Fitting a minibinder to a charged acetyltransferase surface

A surface that mixes oily side chains with charges of both signs is awkward to bind, because covering the first can bury the second without a partner. The ribosomal-protein-alanine N-acetyltransferase from Thalassovita posed this problem. Its strands presented the hydrophobic I49 and F90 among R47, E52, E54 and D92, while a helix and nearby loops added R18, W20, E24 and S27.

Target sequence: MTDEELARIHRAAFSAQRPWTASEFQSLQQSPHVFLVCSDHAFALGRVIAGEAELLTLATEPVFQGQGQGRSVLEQYHATARTRGAETSFLDVAENNLAALHLYRTAGYDQTAKRPGYYRQPDGSTVAALLLARSLISGWSKSTPES

Starting binder, 71 residues: QFIDAEEIMEKIRNAKSTLEAILFMREYEDAFRRAQDEGNVTSEDYAEYLKNRADFDDAILERAAELKRQQ

Folding the sequences together gives this model.
Amino acid sequence: MTDEELARIHRAAFSAQRPWTASEFQSLQQSPHVFLVCSDHAFALGRVIAGEAELLTLATEPVFQGQGQGRSVLEQYHATARTRGAETSFLDVAENNLAALHLYRTAGYDQTAKRPGYYRQPDGSTVAALLLARSLISGWSKSTPES
Amino acid sequence: QFIDAEEIMEKIRNAKSTLEAILFMREYEDAFRRAQDEGNVTSEDYAEYLKNRADFDDAILERAAELKRQQ
């Protein structure tokens, strides 16, 4: 998937927010800590530094939303982040992005912080970002095997 | 509009957790993106941004190692 394709999908998926440009995707991918996972109709961009994974963005082509594409690339992101040594994953999401909040919360993310006024809307108003996080390692469930 | 890279580096080096250090780099990245959107970024500014971001990656790794040693 090219930087132009990433930007196109991001623009289509985030029409209510400033879309990321092809140049921004190219810039981020110059870091050796950044990685991309793709499916036919969705992608996720992640970064792992010192055991902390950040989901930088996740986008699904609108026509294919609601079909599990976002969850599929999210699980690919988790698998790759684990391979890169991540023990936790975090992300920022707009508090009014209810579909994304549902996706992340059902994928085991919990809110850890709130950033008031983080996102600017096209109409000049602001929206808080929620910082969500989860563990990528199964500590307690591995210590209590099926009896 | 530009956030001072030396100020960010100092924050990273004194971060209380790896996550906090990464979030300081996020502040720098966010400020640069806002300056880009406003048309306030030269090609020299962009080159310096890429160098600083690489330096921040290294500083985050170093700080994470220090935090592990301080337990």
């Amino acid at each position: 998937m090219t930087d132009e394709e990433l930007a196109r999908i991001h623009r289509a998926a985030f029409s209510a927010q400033r879309p990321w440009t092809a140049s921004e995707f190219q810039s981020l991918q110059q870091s050796p800590h950044v990685f991309l996972v793709c499916s036919d109709h969705a992608f996720a961009l992640g970064r792992v530094i010192a055991g902390e994974a950040e989901l930088l963005t996740l986008a699904t082509e609108p026509v294919f939303q609601g079909q599990g594409q976002g969850r599929s690339v999210l699980e690919q992101y988790h698998a790759t982040a684990r391979t890169r040594g991540a023990e936790t994953s975090f992300l920022d999401v707009a508090e009014n992005n209810l579909a994304a909040l549902h996706l992340y919360r059902t994928a085991g993310y919990d809110q850890t912080a709130k950033r008031p006024g983080y996102y600017r809307q096209p109409d000049g108003s602001t929206v808080a970002a929620l910082l969500l996080a989860r563990s990528l390692i199964s500590g307690w469930s591995k210590s209590t095997p099926e009896s | 509009q530009f956030i001072d890279a030396e100020e960010i580096m100092e924050k990273i080096r004194n971060a209380k957790s790896t996550l906090e250090a990464i979030l300081f780099m996020r502040e720098y990245e966010d400020a640069f993106r806002r300056a880009q959107d406003e048309g306030n970024v030269t090609s020299e500014d962009y080159a310096e941004y890429l160098k600083n971001r690489a330096d921040f990656d290294d500083a985050i790794l170093e700080r994470a190692a220090e935090l592990k040693r301080q337990q």

The binder's second helix lay against the target's strands and reached toward target R18, and its third helix ran from target S27 to target I49 and A50. Each trial added mutations to the parent, meaning the best design so far. All structures and outcomes were computed by prediction, and none was measured.

Trial 1, L23F+E29A+L61H, amounted to a large downgrade in predicted binding. In the parent, binder L23 had rested on target F90, binder E29 had formed a salt bridge with target R47, and binder L61 had covered target I49 and A50. The variant could not be placed reliably on the target, so its contacts and the mutation responsible remained unknown.

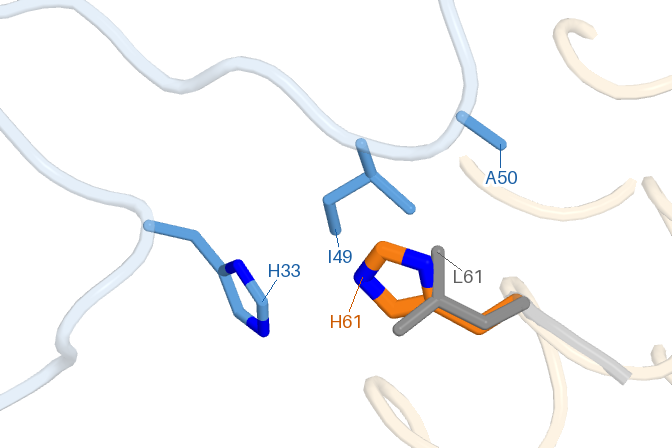
L61H near target H33, I49 and A50, with the old side chain in gray, the new one in orange and target residues in blue. Throughout, dashed lines are the polar contacts of just the one model drawn; the text goes by what most predictions agree on, which may be fewer bonds.

Carrying R33K+I60V in trial 2, the binder was predicted to bind less well than the parent. Binder R33 had lain against target W20 and paired with target E24, though close to the like charge of target R18. The shorter lysine only grazed W20 and lost the salt bridge. Valine at binder position 60 still met target I49, but hydrogen bonds to target S27 and S31 disappeared elsewhere.

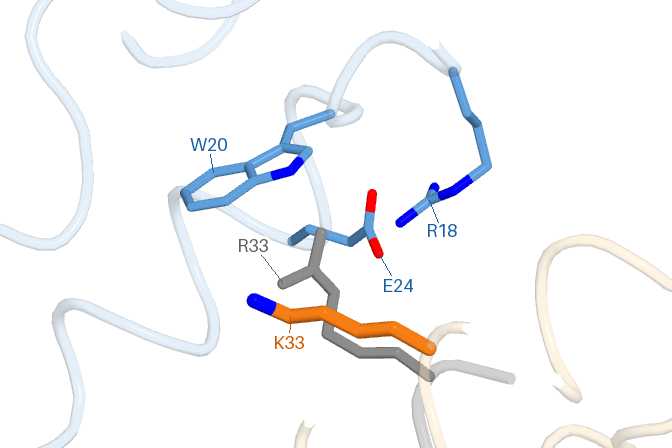
R33K with target R18, W20 and E24.

In trial 3, predicted affinity for the L19I+L61F variant stayed about the same. Both mutations kept the existing hydrophobic contacts, with binder I19 also reaching target E52 and binder F61 also reaching target H33. The added packing may have offset the hydrogen bonds that binder R53 and D57 lost. The parent was retained.

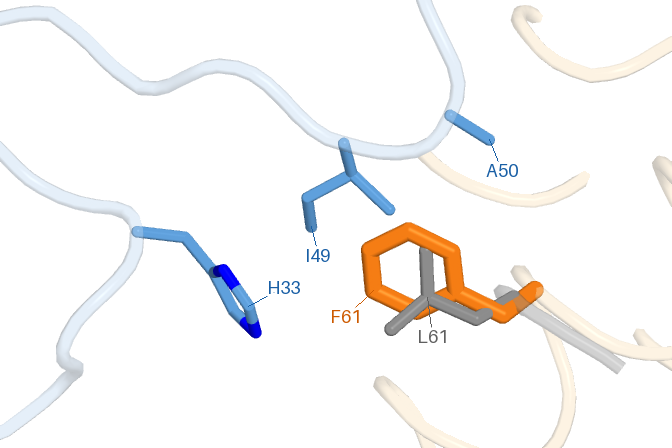
L61F with target H33, I49 and A50.

After F2Y+D37A+Y46F in trial 4, the modelled interface was plausibly less stable. Binder position 2 had no lasting target contact, and binder F46 sat on target S27 as the tyrosine had. Alanine at binder position 37 still touched target R18 but could not form the aspartate's salt bridge. Hydrogen bonds to target S27 and S31 were also lost, leaving the cause unclear.

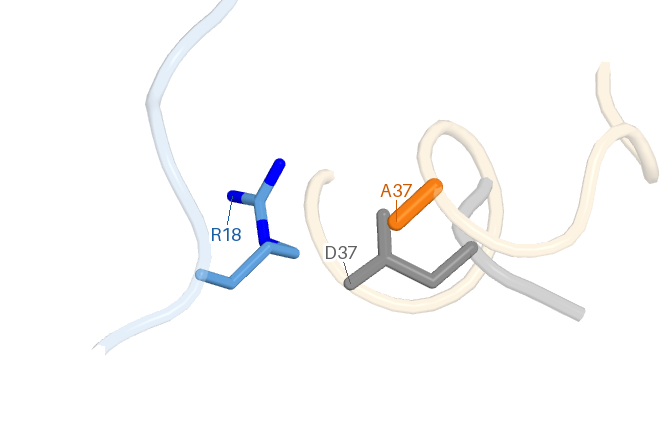
D37A with target R18.

For predicted binding, R26Q+I60V+L61F in trial 5 was strongly detrimental. Binder R26 had formed salt bridges with target E54 and D92, near target R115 and Y118. Glutamine hydrogen-bonded to all of these but carried no charge. Binder V60 still met target I49, and binder F61 added target H33 as before. Since L61F had appeared in a neutral variant, suspicion fell on the other mutations, without separating them.

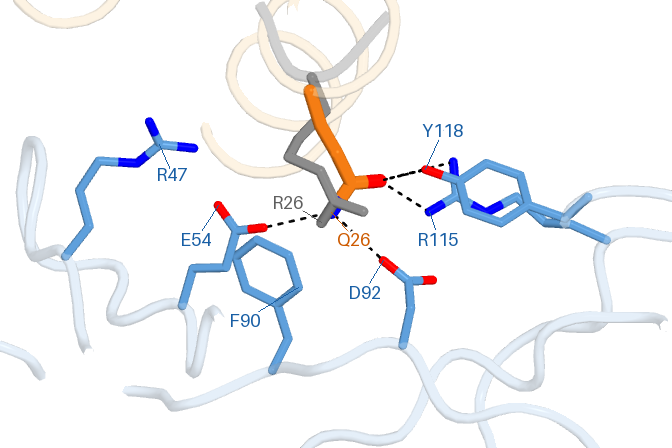
R26Q with target E54, D92, R115 and Y118.

Trial 6, M25E+L61I, was a downgrade in predicted binding. Binder M25 had packed against target R47, and glutamate replaced that contact with a salt bridge. Binder I61 kept target I49 but no longer reached target A50. A new ion pair need not repay the cost of stripping water from its charges, which may have mattered here, although hydrogen bonds to target Y118 and S27 were lost too.

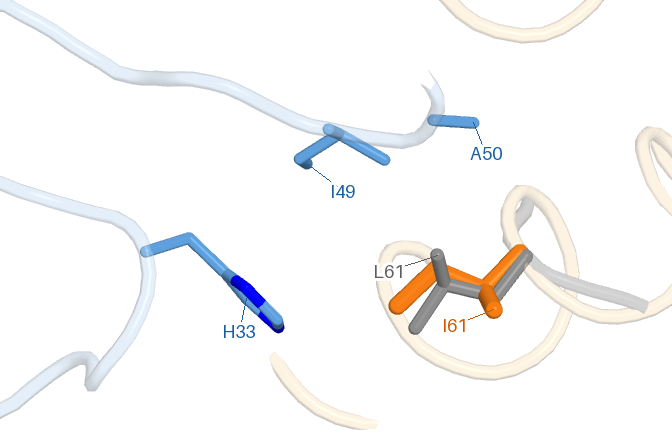
L61I with target H33, I49 and A50.

With I22L+R26I in trial 7, the binder was severely impaired in predicted binding. Leucine at binder position 22 kept target E52 but exchanged target F90 for I49. Isoleucine at binder position 26 lay on target E54 and F90, with none of the arginine's polar bonds. Covering a carboxylate with a bulky hydrocarbon was a possible penalty, as was the shifted packing at position 22.

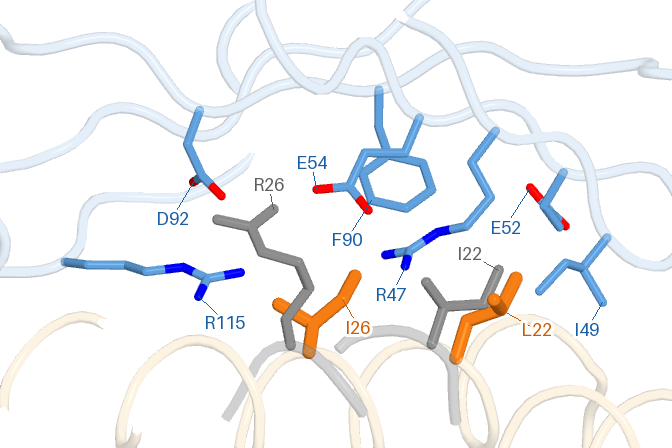
R26I and I22L with target I49, E52, E54, F90 and D92.

Predicted affinity went up for I22M+R34E in trial 8, and this variant became the parent. Binder I22 had touched target E52 and F90, and the longer, flexible methionine kept these while extending to target I49. Binder position 34 had no persistent contact in either form. Broader hydrophobic coverage seemed the likelier explanation, though an indirect effect of the charge reversal could not be excluded.

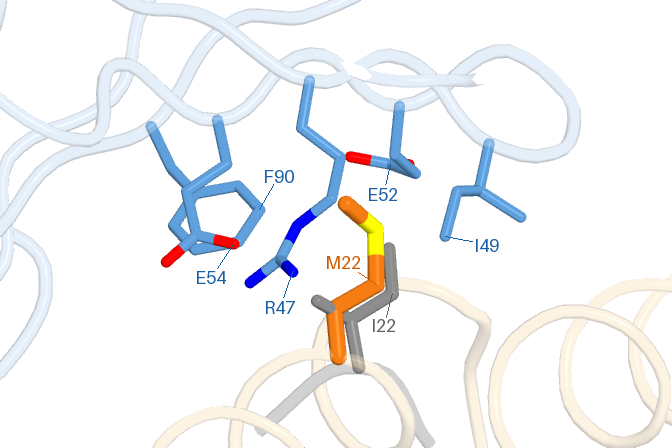
I22M with target I49, E52 and F90.

The predicted interface after L23P+R26N+Y49M in trial 9 was plausibly far less stable. In the new parent, binder L23 touched target F90 and L131, but proline kept only F90 and may have distorted the helix, since it lacks a backbone amide hydrogen. Binder N26 replaced the salt bridge to target E54 with hydrogen bonds to target R47 and E54. Binder position 49 only brushed target S27 before and after.

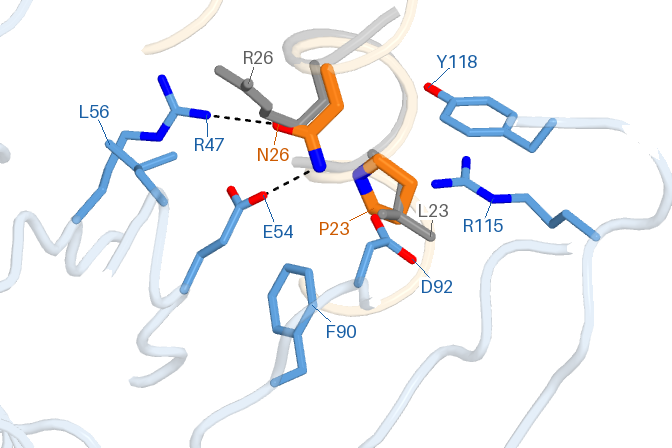
R26N and L23P with target R47, E54, L56 and F90.

In trial 10, L19M+E29V+L50R was detrimental to predicted binding. Binder M19 stayed on target F90, while binder R50 merely skimmed target S27 and Q30, where leucine had packed against S27. Valine at binder position 29 lost the salt bridge to target R47. Binder D57 took up that arginine instead, but the substitute pairing may have been a poorer one.

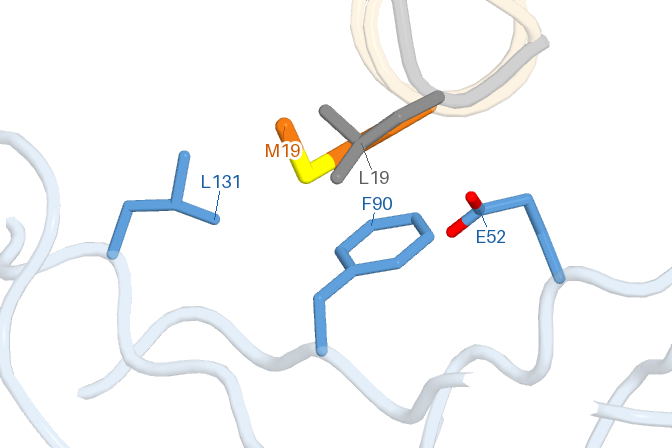
L19M with target E52, F90 and L131.

Trial 11, R26A+L50M, was roughly neutral for predicted binding, and the parent stood. Alanine at binder position 26 gave up the salt bridge to target E54 and hardly touched the target, while binder M50 added target Q30 to its contact with S27. The arginine was therefore dispensable, at least in this combination. The earlier losses might have come from ill-fitting replacements or from their companion mutations.

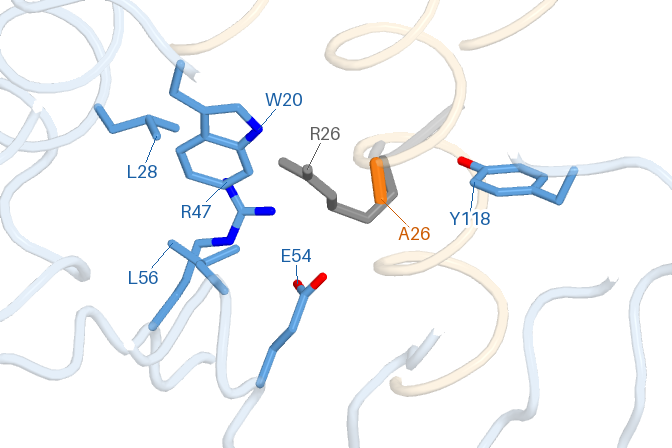
R26A with target R47, E54, L56 and Y118.

Carrying M25L+R33A+D37G in trial 12, the binder was improved in predicted binding and became the parent. Binder L25 preserved the packing on target R47. Binder A33 kept only target E24, withdrawing a positive charge from beside target R18, and binder G37 gave up its contact and salt bridge with R18. Binder R26 now lay on target W20 and paired with target E24, although it too approached R18. The smaller side chains may have made room for this rearrangement, but no mutation was tested alone.

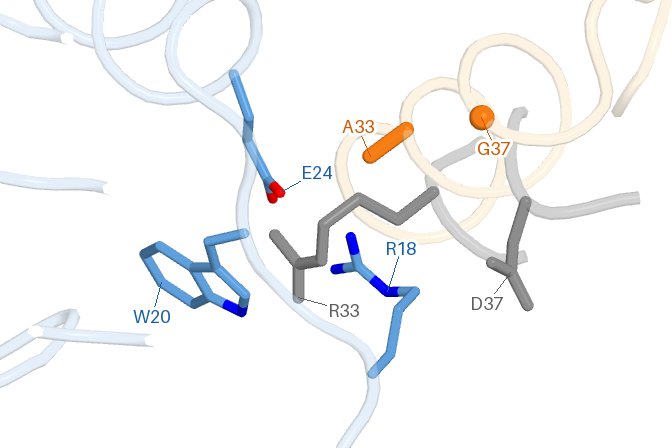
R33A and D37G with target R18, W20 and E24.

Predicted affinity was essentially unchanged by R53H+L61A in trial 13, so neither was kept. Histidine at binder position 53 lost the hydrogen bond to the backbone of target S27 and only grazed target S31 and R47. Binder A61 scarcely reached target I49 and A50. That both contacts could be thinned suggested that they contributed little.

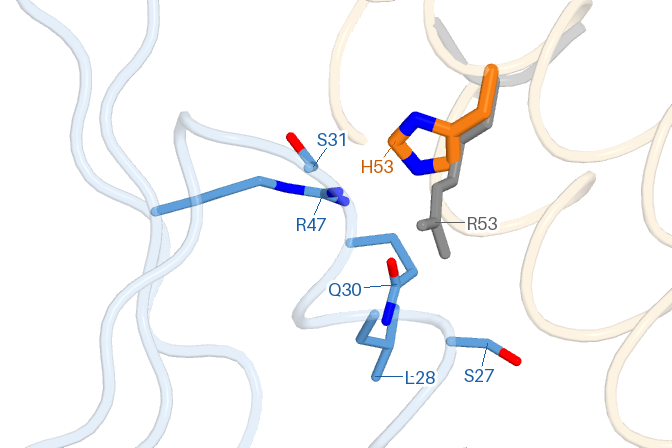
R53H with target S27, S31 and R47.

After T18Y+A33D in trial 14, the predicted interface was plausibly much less stable. Binder T18 had sat against target E52 and binder A33 against target E24, but no dependable arrangement emerged for the variant. Crowding by the tyrosine and repulsion between the aspartate and target E24 were both conceivable, with no contacts to decide between them.

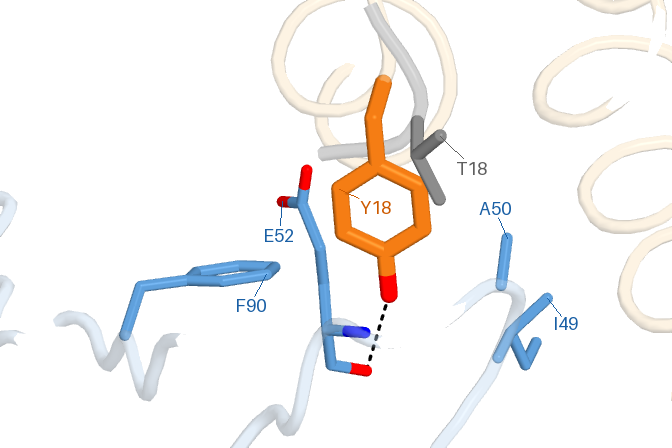
T18Y near target I49, A50, E52 and F90.

For binding to the target, E29Q+Q36T+D57N in trial 15 was predicted to be detrimental. Binder Q29 reduced the salt bridge with target R47 to a hydrogen bond and left target L28. Binder T36 lost a faint contact with target S23, and binder N57 stayed on target H33 without the hydrogen bond to target S31. Binder R26 also moved from target W20 and E24 back to E54.

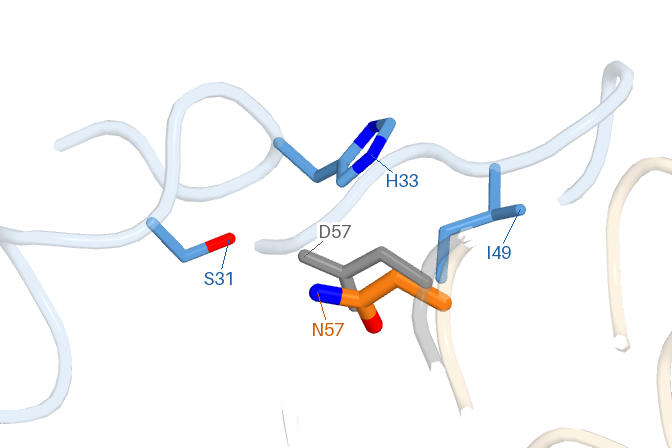
D57N with target S31, H33 and I49.

Trial 16, R53L+D57N, was about neutral for predicted binding and was not carried forward. Binder L53 lost the backbone hydrogen bond to target S27 and made no lasting contact, while binder N57 kept the aspartate's interactions with target S31 and H33. This tolerance of D57N pointed toward E29Q as a cause of the preceding loss, though it did not isolate it.

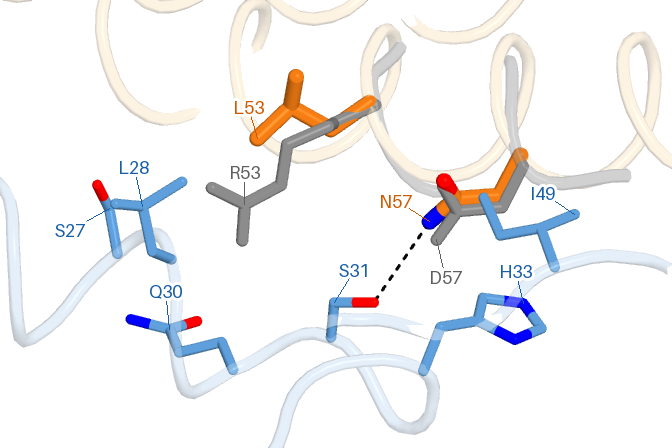
D57N and R53L with target S27, S31 and H33.

The best design came from trial 12 and carried I22M+M25L+R33A+R34E+D37G. It was predicted to bind better than the starting design, with a confidently modelled interface.

Final binder: QFIDAEEIMEKIRNAKSTLEAMLFLREYEDAFAEAQGEGNVTSEDYAEYLKNRADFDDAILERAAELKRQQ

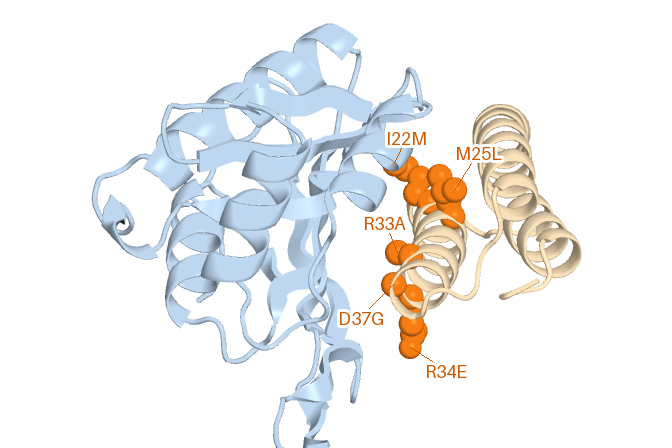
The final complex, with the target in pale blue, the binder in pale orange and the side chains that differ from the start as orange spheres.

The predictions favored a second helix that laid hydrophobic side chains on the target's strands: binder L19 and L23 on target F90, binder M22 spanning target I49, E52 and F90, and binder L25 against target R47. They also favored glutamate at binder position 29 opposite target R47, since every variant lacking it fared worse. Small residues at binder positions 33 and 37 suited the region around target R18 and E24, with binder R26 reaching target W20 and E24. On the third helix, binder I60 was best left on target I49 and binder D57 or asparagine suited target S31 and H33, while positions 53 and 61 allowed more latitude.

The substitutions to avoid, all judged in combination with others, included tyrosine at binder position 18, phenylalanine or proline at 23, glutamate at 25, glutamine, asparagine or isoleucine at 26, lysine or aspartate at 33, and valine at 60. Overall, the predictions favored well-fitted hydrophobic packing and a few well-placed charges over simply adding salt bridges.